Minibinder variants against 2-amino-3-carboxymuconate-6-semialdehyde decarboxylase

The target is 2-amino-3-carboxymuconate-6-semialdehyde decarboxylase.

Target sequence: MGRSSEWSKRTAGIQKSVLEKWTKQAKPQDTLDLCQLLNNNLAATVANHPRRFVGLGTLPMQAPELAVKEMERCVKELGFPGVQIGSHINEWDLNARELFPFYAVAEKLNCSLFVHPWDMQMDGRMAKYWLPWLVGMPAETTTAICSMIMGGVFEKFPKLKVSVCPGQSNQPKEIPWFLLHRLLGS

Starting binder: EDFDFDDNTYPLETKIFRQNGKLTSITEFMGYDDDDDDDFDDFEVKYIVVFIIDNGELTTDIYDADEFR

The predicted pose of the binder on its target:
């Protein structure tokens, strides 16, 4: 009944969706400032409800050097097991060489990367029948993973942990991890 | 699911600006009505989310689209 997960799901989903636009439009340092506030708030929520929430950090991925530092903070200081990243970062698919230093640090930290579909095409042939959700979300996820496979990311970083999130259960531990578990075959 | 904002909506337009030491983000969330899913013209702003970062604190406000107009 009066579960804090309701507040956390609503707020966290909205905050991450807004971060998508900041990645496109904000200065990298401003995006980092937002990410740090979001991650601190999440860490406080996890500390208050450790059996109900898993901390997945949010990062300013348009600036990989800043993203690396925040990821280190999330893992080492906030105790998060992983971070979420979008299915692409502006014009970069996930095979982009600019991301390789980030992957190297994620591998070193044993930090799980959860790939979330975002920035789906909404116009043209997609502007009907819920197609951006029905087709666009899987297409973003597929493009991201195929780019990593065919771009040699897993060959270069063989210990890198990558999971795919369908984008419907972003934060509450009891609901998101059940859904993720079922979709990934546990 | 207890959370509805992401199911049928997504952020489309955002404005980010700094004013009087506050960093503000206004993001429009778009969605379809269930009754009328055949027409692009029915894809409309459902709500608006305002972030304000001030003195190291984040405030999140959510408005129904009608309130913002």
């Amino acid at each position: 009944m009066g579960r804090s997960s309701e507040w956390s799901k609503r707020t966290a989903g909205i905050q991450k969706s807004v971060l998508e636009k900041w990645t496109k439009q904000a200065k990298p340092q401003d995006t980092l400032d937002l990410c740090q506030l979001l991650n601190n708030n999440l860490a406080a929520t996890v500390a208050n409800h450790p059996r109900r929430f898993v901390g997945l950090g949010t990062l300013p991925m348009q600036a990989p050097e800043l993203a690396v530092k925040e990821m280190e903070r999330c893992v080492k200081e906030l105790g998060f097991p992983g971070v979420q990243i979008g299915s692409h970062i502006n014009e970069w698919d996930l095979n982009a060489r600019e991301l390789f230093p980030f992957y190297a640090v994620a591998e070193k930290l044993n930090c799980s990367l959860f790939v979330h579909p975002w920035d789906m095409q909404m116009d043209g042939r997609m502007a009907k029948y819920w197609l951006p959700w029905l087709v666009g979300m899987p297409a973003e996820t597929t493009t991201a993973i195929c780019s990593m496979i065919m771009g040699g990311v897993f060959e270069k970083f063989p210990k890198l942990k990558v999971s795919v999130c369908p984008g419907q259960s972003n934060q509450p531990k009891e609901i998101p991890w059940f859904l993720l578990h079922r979709l990934l075959g546990s | 699911e207890d959370f509805d904002f992401d199911d049928n909506t997504y952020p489309l337009e955002t404005k980010i600006f700094r004013q009087n030491g506050k960093l503000t983000s206004i993001t429009e969330f778009m969605g379809y009505d269930d009754d009328d899913d055949d027409d692009f013209d029915d894809f409309e702003v459902k709500y608006i989310v305002v972030f304000i970062i001030d003195n190291g604190e984040l405030t999140t406000d959510i408005y129904d689209a009608d309130e913002f107009r």

All structures and effects on binding described here come from computational prediction, and none has been measured in a laboratory.

The first variant is N8→M, in a binder loop where the asparagine rests against target W130. Predicted affinity turns out higher than for the starting design, and this variant becomes the incumbent. The methionine reaches both W130 and W133 of the target, probably because a flexible nonpolar chain fits indole rings better than a short amide does. Elsewhere, binder F5 picks up target W130, and binder Y47 replaces binder I62 against target I14.

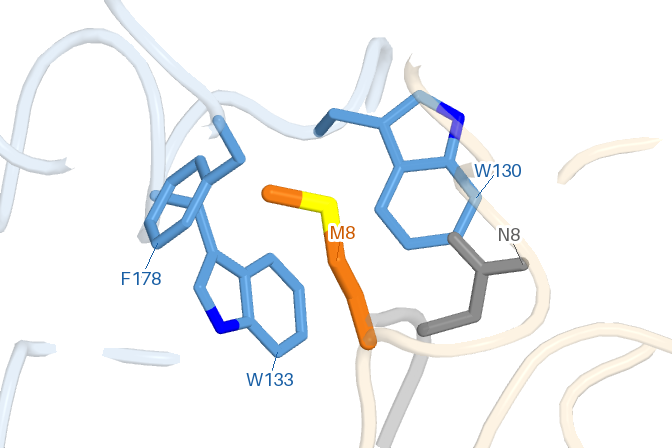
N8→M near target W130, W133 and F178, with the old side chain gray, the new one orange and target residues blue. Dashes in these pictures mark polar contacts in a single prediction; a bond that most other predictions lack is treated as absent in the text.

P11→G changes a proline in the binder's first strand that lies against S17 and K21 on a target helix. The variant is predicted to be far looser than the incumbent. It has no reliable placement on the target. Glycine removes both the ring's contact surface and its restraint on the backbone, and either loss could matter.

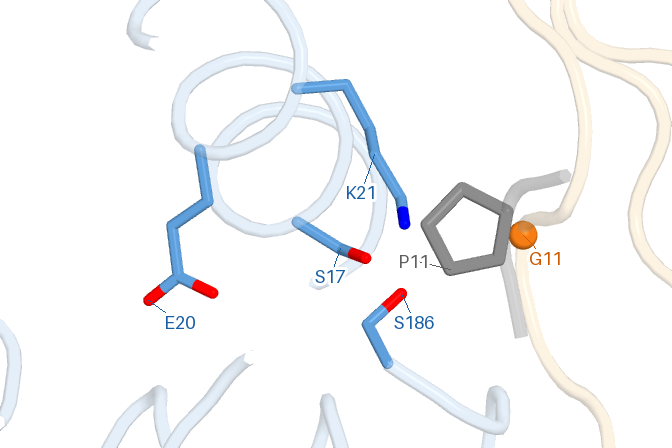
P11→G with target S17, E20 and K21.

I16→W enlarges a first-strand residue that touches target W22, Q25 and A26. The mutation is computed to be strongly unfavorable for binding. No dependable bound arrangement emerges, so new contacts cannot be assigned. The space beside target W22 plausibly accepts a compact branched chain but not an indole.

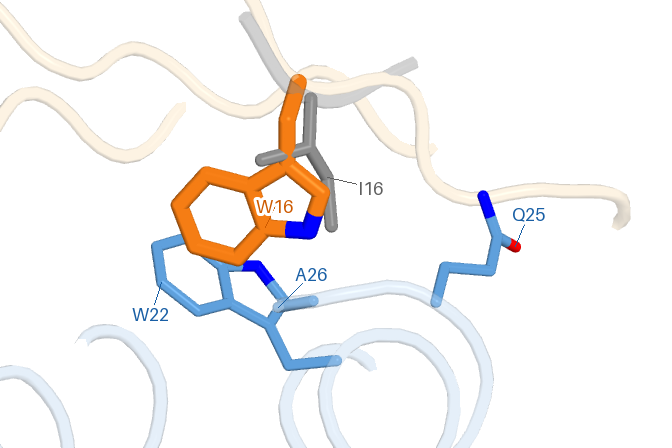
I16→W laid onto the earlier design's pose, with target W22, Q25 and A26.

P11→Y/R18→M replaces the proline against target S17 and K21, along with the arginine that forms a salt bridge to target D30. In the prediction, the pair makes the design bind much worse than the incumbent. Its position on the target is uncertain. Methionine cannot pair with a carboxylate, and tyrosine lacks proline's backbone constraint, but their shares of the loss cannot be separated.

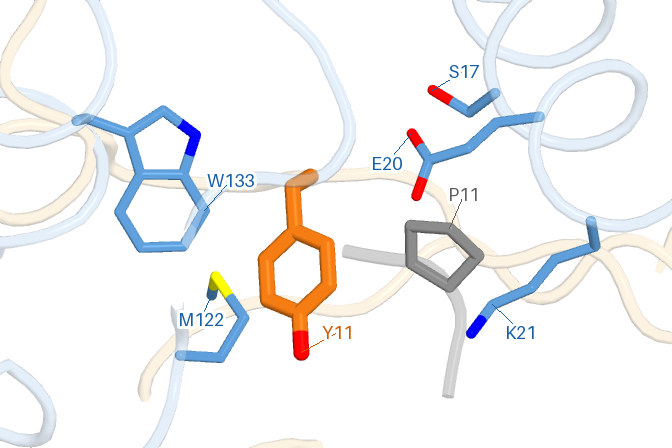
P11→Y laid onto the earlier design's pose, with target S17, E20, K21, M122 and W133.

Y47→Q alters the binder's third strand, where the tyrosine leans on target I14. According to the prediction, this variant binds far worse than the incumbent. The complex is too uncertain to read for contacts. A polar amide is probably a poor substitute for a ring beside isoleucine, and the tyrosine may also support the binder's own sheet.

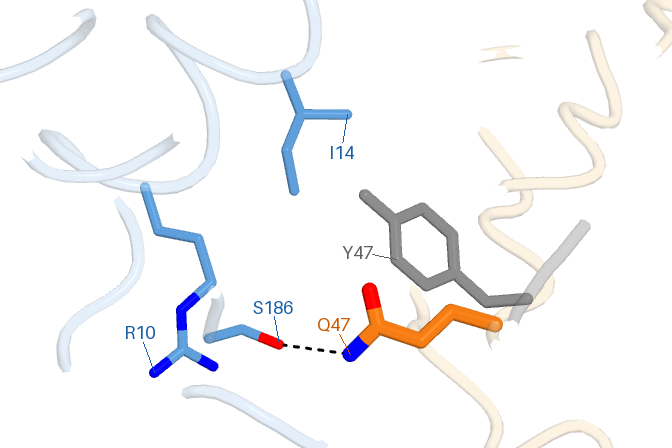
Y47→Q with target R10, I14 and S186.

T9→L/Y63→F changes a loop threonine that grazes target W133 and a fourth-strand tyrosine with no persistent target contact. Computed affinity comes out lower than the incumbent's. The leucine only brushes target I14, and the phenylalanine stays out of the interface. Binder Y10 gains a hydrogen bond to the backbone of target M120, but binder Y47 and V49 lose target I14 and V18, respectively. The lost helix packing may outweigh the new bond, though neither mutation can be singled out.

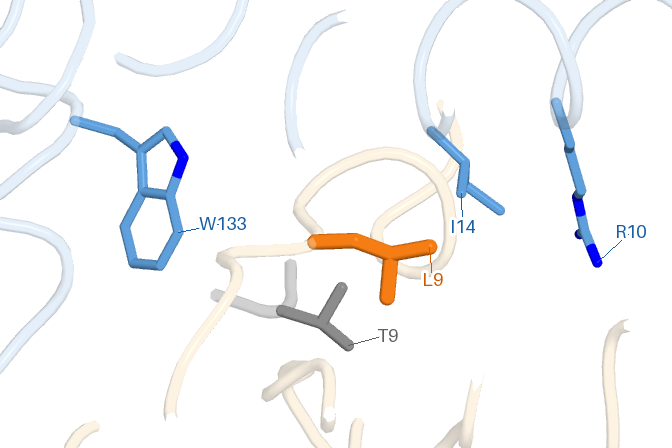
T9→L with target R10, I14 and W133.

M8→D/F40→Y replaces the methionine lying on target W130 and W133, and a loop phenylalanine in marginal contact with target Y129. The expected result is a looser binder than the incumbent. No trustworthy pose accompanies it. Burying a carboxylate against tryptophans should be costly, which makes the aspartate a reasonable suspect, although this variant does not isolate it.

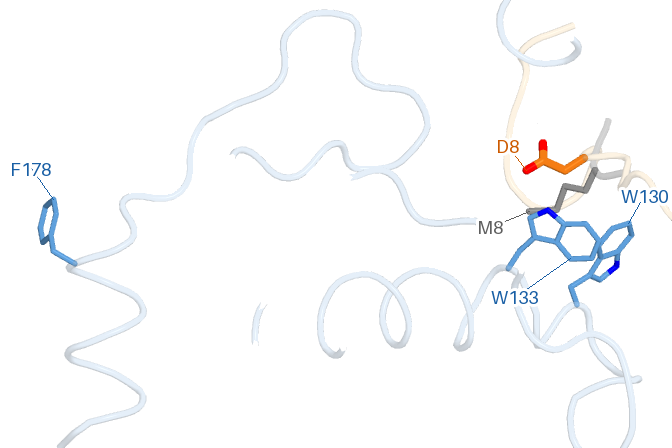
M8→D with target W130, W133 and F178.

T9→G removes the loop side chain that only skims target W133. The change is predicted to be highly unfavorable, and the binder no longer settles into a clear position. So slight a contact does not explain so large a loss. Since the leucine-bearing variant also falls short, threonine may help shape the loop between binder M8 and Y10.

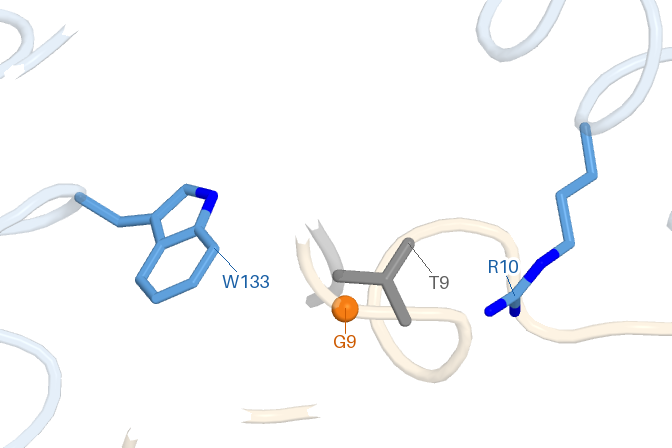
T9→G laid onto the earlier design's pose, with target R10 and W133.

V49→I/D64→M changes a third-strand valine touching target I14 and V18, and a fourth-strand aspartate with no regular target partner. Together they make the modelled design bind worse than the incumbent. The isoleucine keeps the valine's partners and the methionine finds none, but the pose shifts. Binder F5 trades target W130 for R10 and I14, binder F40 meets target K128, and binder Y47 leaves target I14. Extra bulk at position 49 might drive the shift, though the lost charge could contribute.

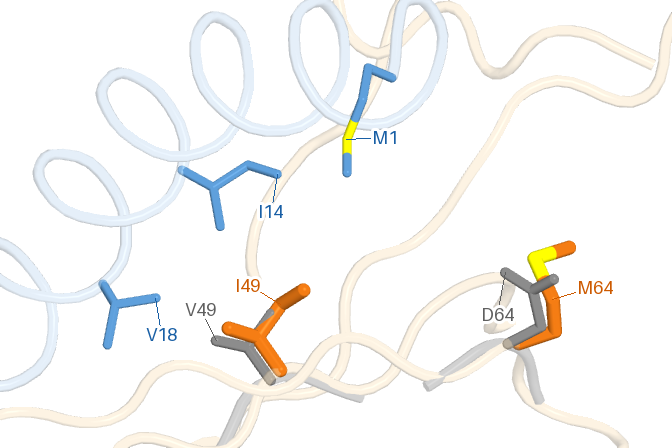
V49→I/D64→M with target M1, I14 and V18.

F3→P sits near the binder's N terminus, where the incumbent's phenylalanine makes no lasting contact with the target. The prediction has this variant binding far worse, with no well-defined complex. The incumbent's contacts offer no explanation. Proline may restrict the loop unhelpfully, or the phenyl ring may serve the binder's own structure.

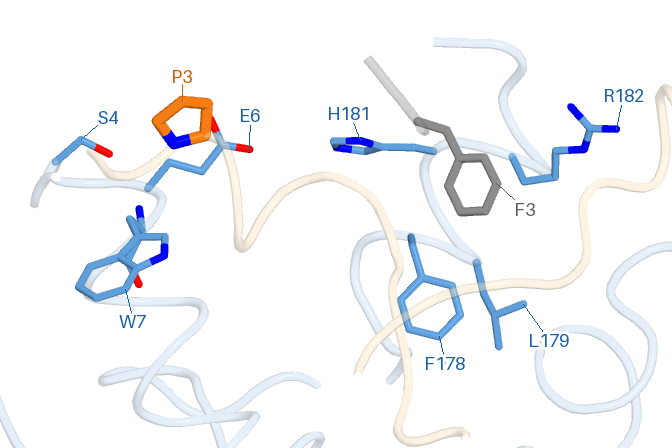
F3→P laid onto the earlier design's pose, with target residues including W7, F178, L179 and H181.

Y10→F/L58→Y removes the hydroxyl from a ring against target M122 and W133, and enlarges a leucine nestled among target L34, L37 and L38. Predicted affinity ends up below the incumbent's. The binding geometry is unresolved. Tyrosine may crowd the leucine patch, or the hydroxyl at position 10 may be useful, and the paired change cannot distinguish these explanations.

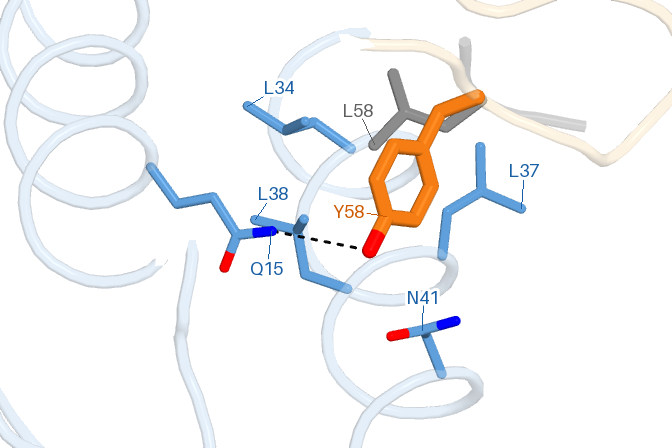
L58→Y with target Q15, L34, L37, L38 and N41.

R18→A truncates the first-strand arginine that pairs with target D30. The binder is computed to be looser than the incumbent. Alanine holds no steady contact, and the binder adopts a different pose. This single mutation suggests that the salt bridge helps fix the sheet's position on the target.

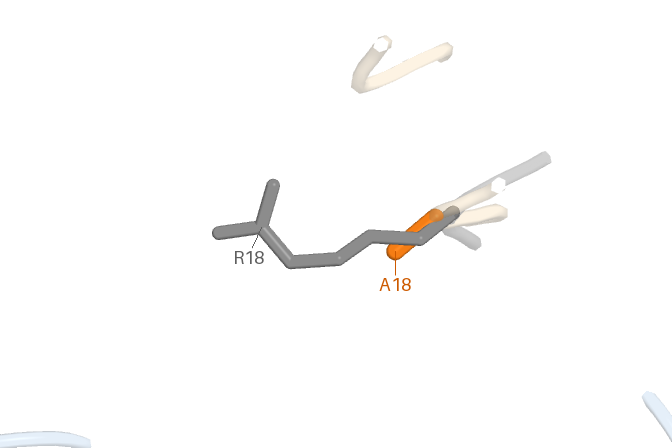
R18→A with the old binder laid onto the new pose and no target residue near enough to draw.

T27→I/F51→M changes a second-strand threonine on target V18 and a third-strand phenylalanine on target Q15, V18 and L34. The combination is modelled as very unfavorable for binding. It yields no credible docked structure. Both positions meet target V18, so reshaping them together may spoil the fit around it, but neither is tested alone.

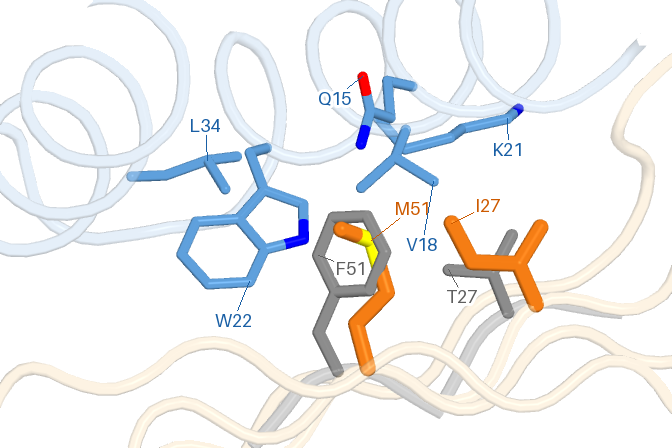
T27→I/F51→M with target Q15, V18, K21, W22 and L34.

L23→A shortens a second-strand leucine that contacts target W22 and D30. This is expected to make the design bind much worse than the incumbent. The binder's placement becomes unreliable. A methyl group probably cannot cover the target tryptophan as leucine does, leaving a gap in the nonpolar packing.

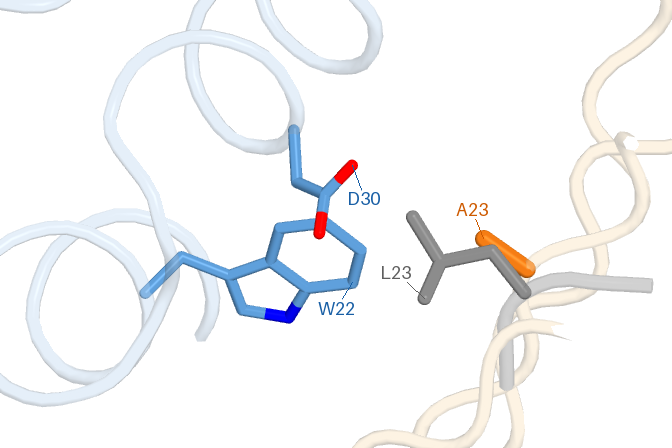
L23→A with target W22 and D30.

L12→G removes a first-strand side chain from a residue that only lightly touches target K21. According to the prediction, the variant binds far better than the incumbent, and it takes over, carrying N8→M with it. The glycine makes a backbone hydrogen bond to target K21, a type of contact this position also has in the starting design. Binder Y32 gains a hydrogen bond to the backbone of target W130. Less bulk or more backbone freedom may let the strand seat more comfortably.

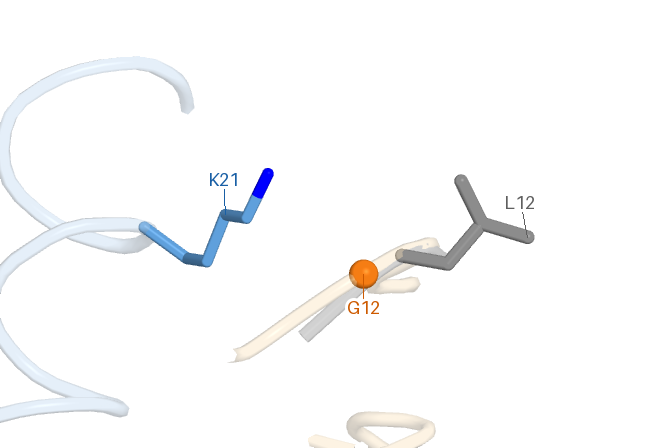
L12→G with target K21.

E1→S changes the binder's first residue, which has no stable contact with the target. Predicted affinity is essentially unchanged, so the incumbent stays and the mutation is not kept. Serine finds no partner either, consistent with an exposed terminus whose side-chain charge matters little.

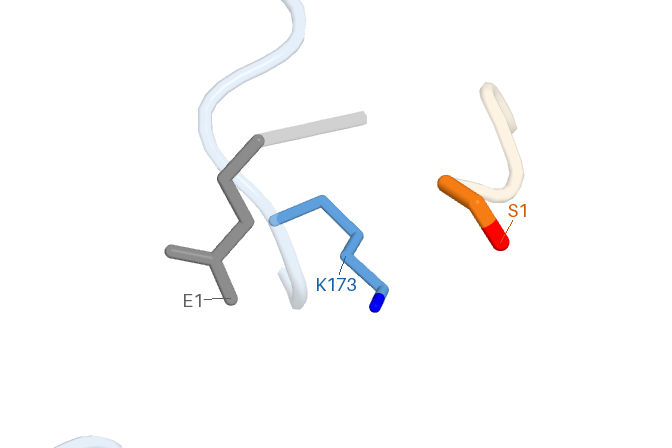
E1→S with the old binder laid onto the new pose, showing target K173.

F40→Y/F51→M changes a loop ring that now grazes target K128 and Y129, and a strand ring against target Q15, V18, W22 and L34. The variant is predicted to be tighter than the incumbent, and both mutations are kept. The tyrosine lies against target Y129 and W130, and its backbone hydrogen-bonds to that of Y129. The methionine retains target Q15, V18 and L34 but gives up W22. The closer loop contact is a plausible source of the gain, though neither mutation is isolated. Each appears earlier in a losing pair, which suggests that the partner mutations, or the absence of L12→G, matter to those losses.

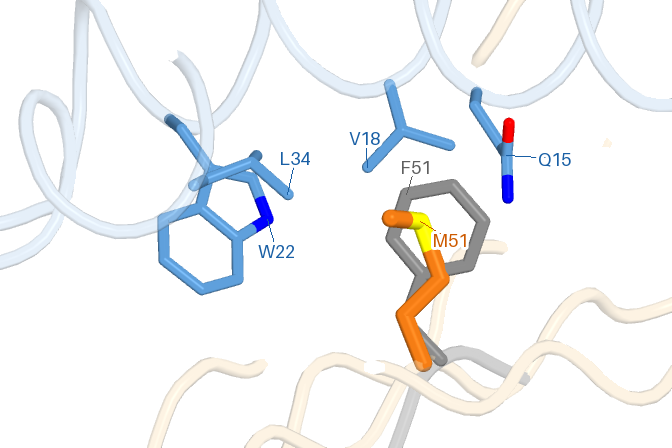
F51→M with target Q15, V18, W22 and L34.

The best design overall is N8→M/L12→G/F40→Y/F51→M. It is predicted to bind far better than the starting design, with a confidently modelled interface.

Final binder: EDFDFDDMTYPGETKIFRQNGKLTSITEFMGYDDDDDDDYDDFEVKYIVVMIIDNGELTTDIYDADEFR

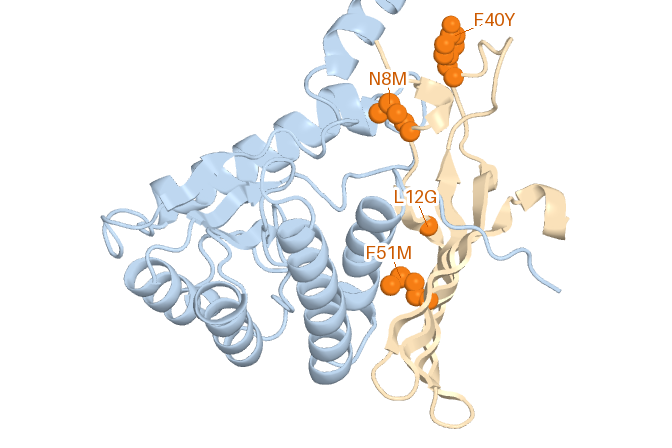
The whole final complex, with the target pale blue, the binder pale orange and side chains that differ from the start as orange spheres.

The predictions favor a binder that lays a closely fitted, largely nonpolar sheet across the target's helices. Binder T27, F29, V49 and M51 cover the patch around target I14 and V18. Binder I16, L23 and I53 surround target W22, to which binder S25 hydrogen-bonds, while binder L58 meets target L34, L37 and L38. Medium-sized aliphatic chains appear to suit binder positions 16 and 23. Proline is favored at 11, glycine at 12, and arginine at 18 for its salt bridge to target D30.

Around target Y129, W130 and W133, the predictions favor methionine and aromatic rings, supplied by binder F5, M8, Y10, Y32, Y40 and F43, with hydrogen bonds to the target's loop backbone. They argue against a bulky ring at binder position 16, truncation at 18 or 23, glutamine at 47 and, less certainly, a negative charge at 8 or extra bulk at 49 and 58. They also favor keeping binder T9 and F3, the latter reaching target S169 and N170 in the final complex, since a residue with little visible contact is not necessarily free to change.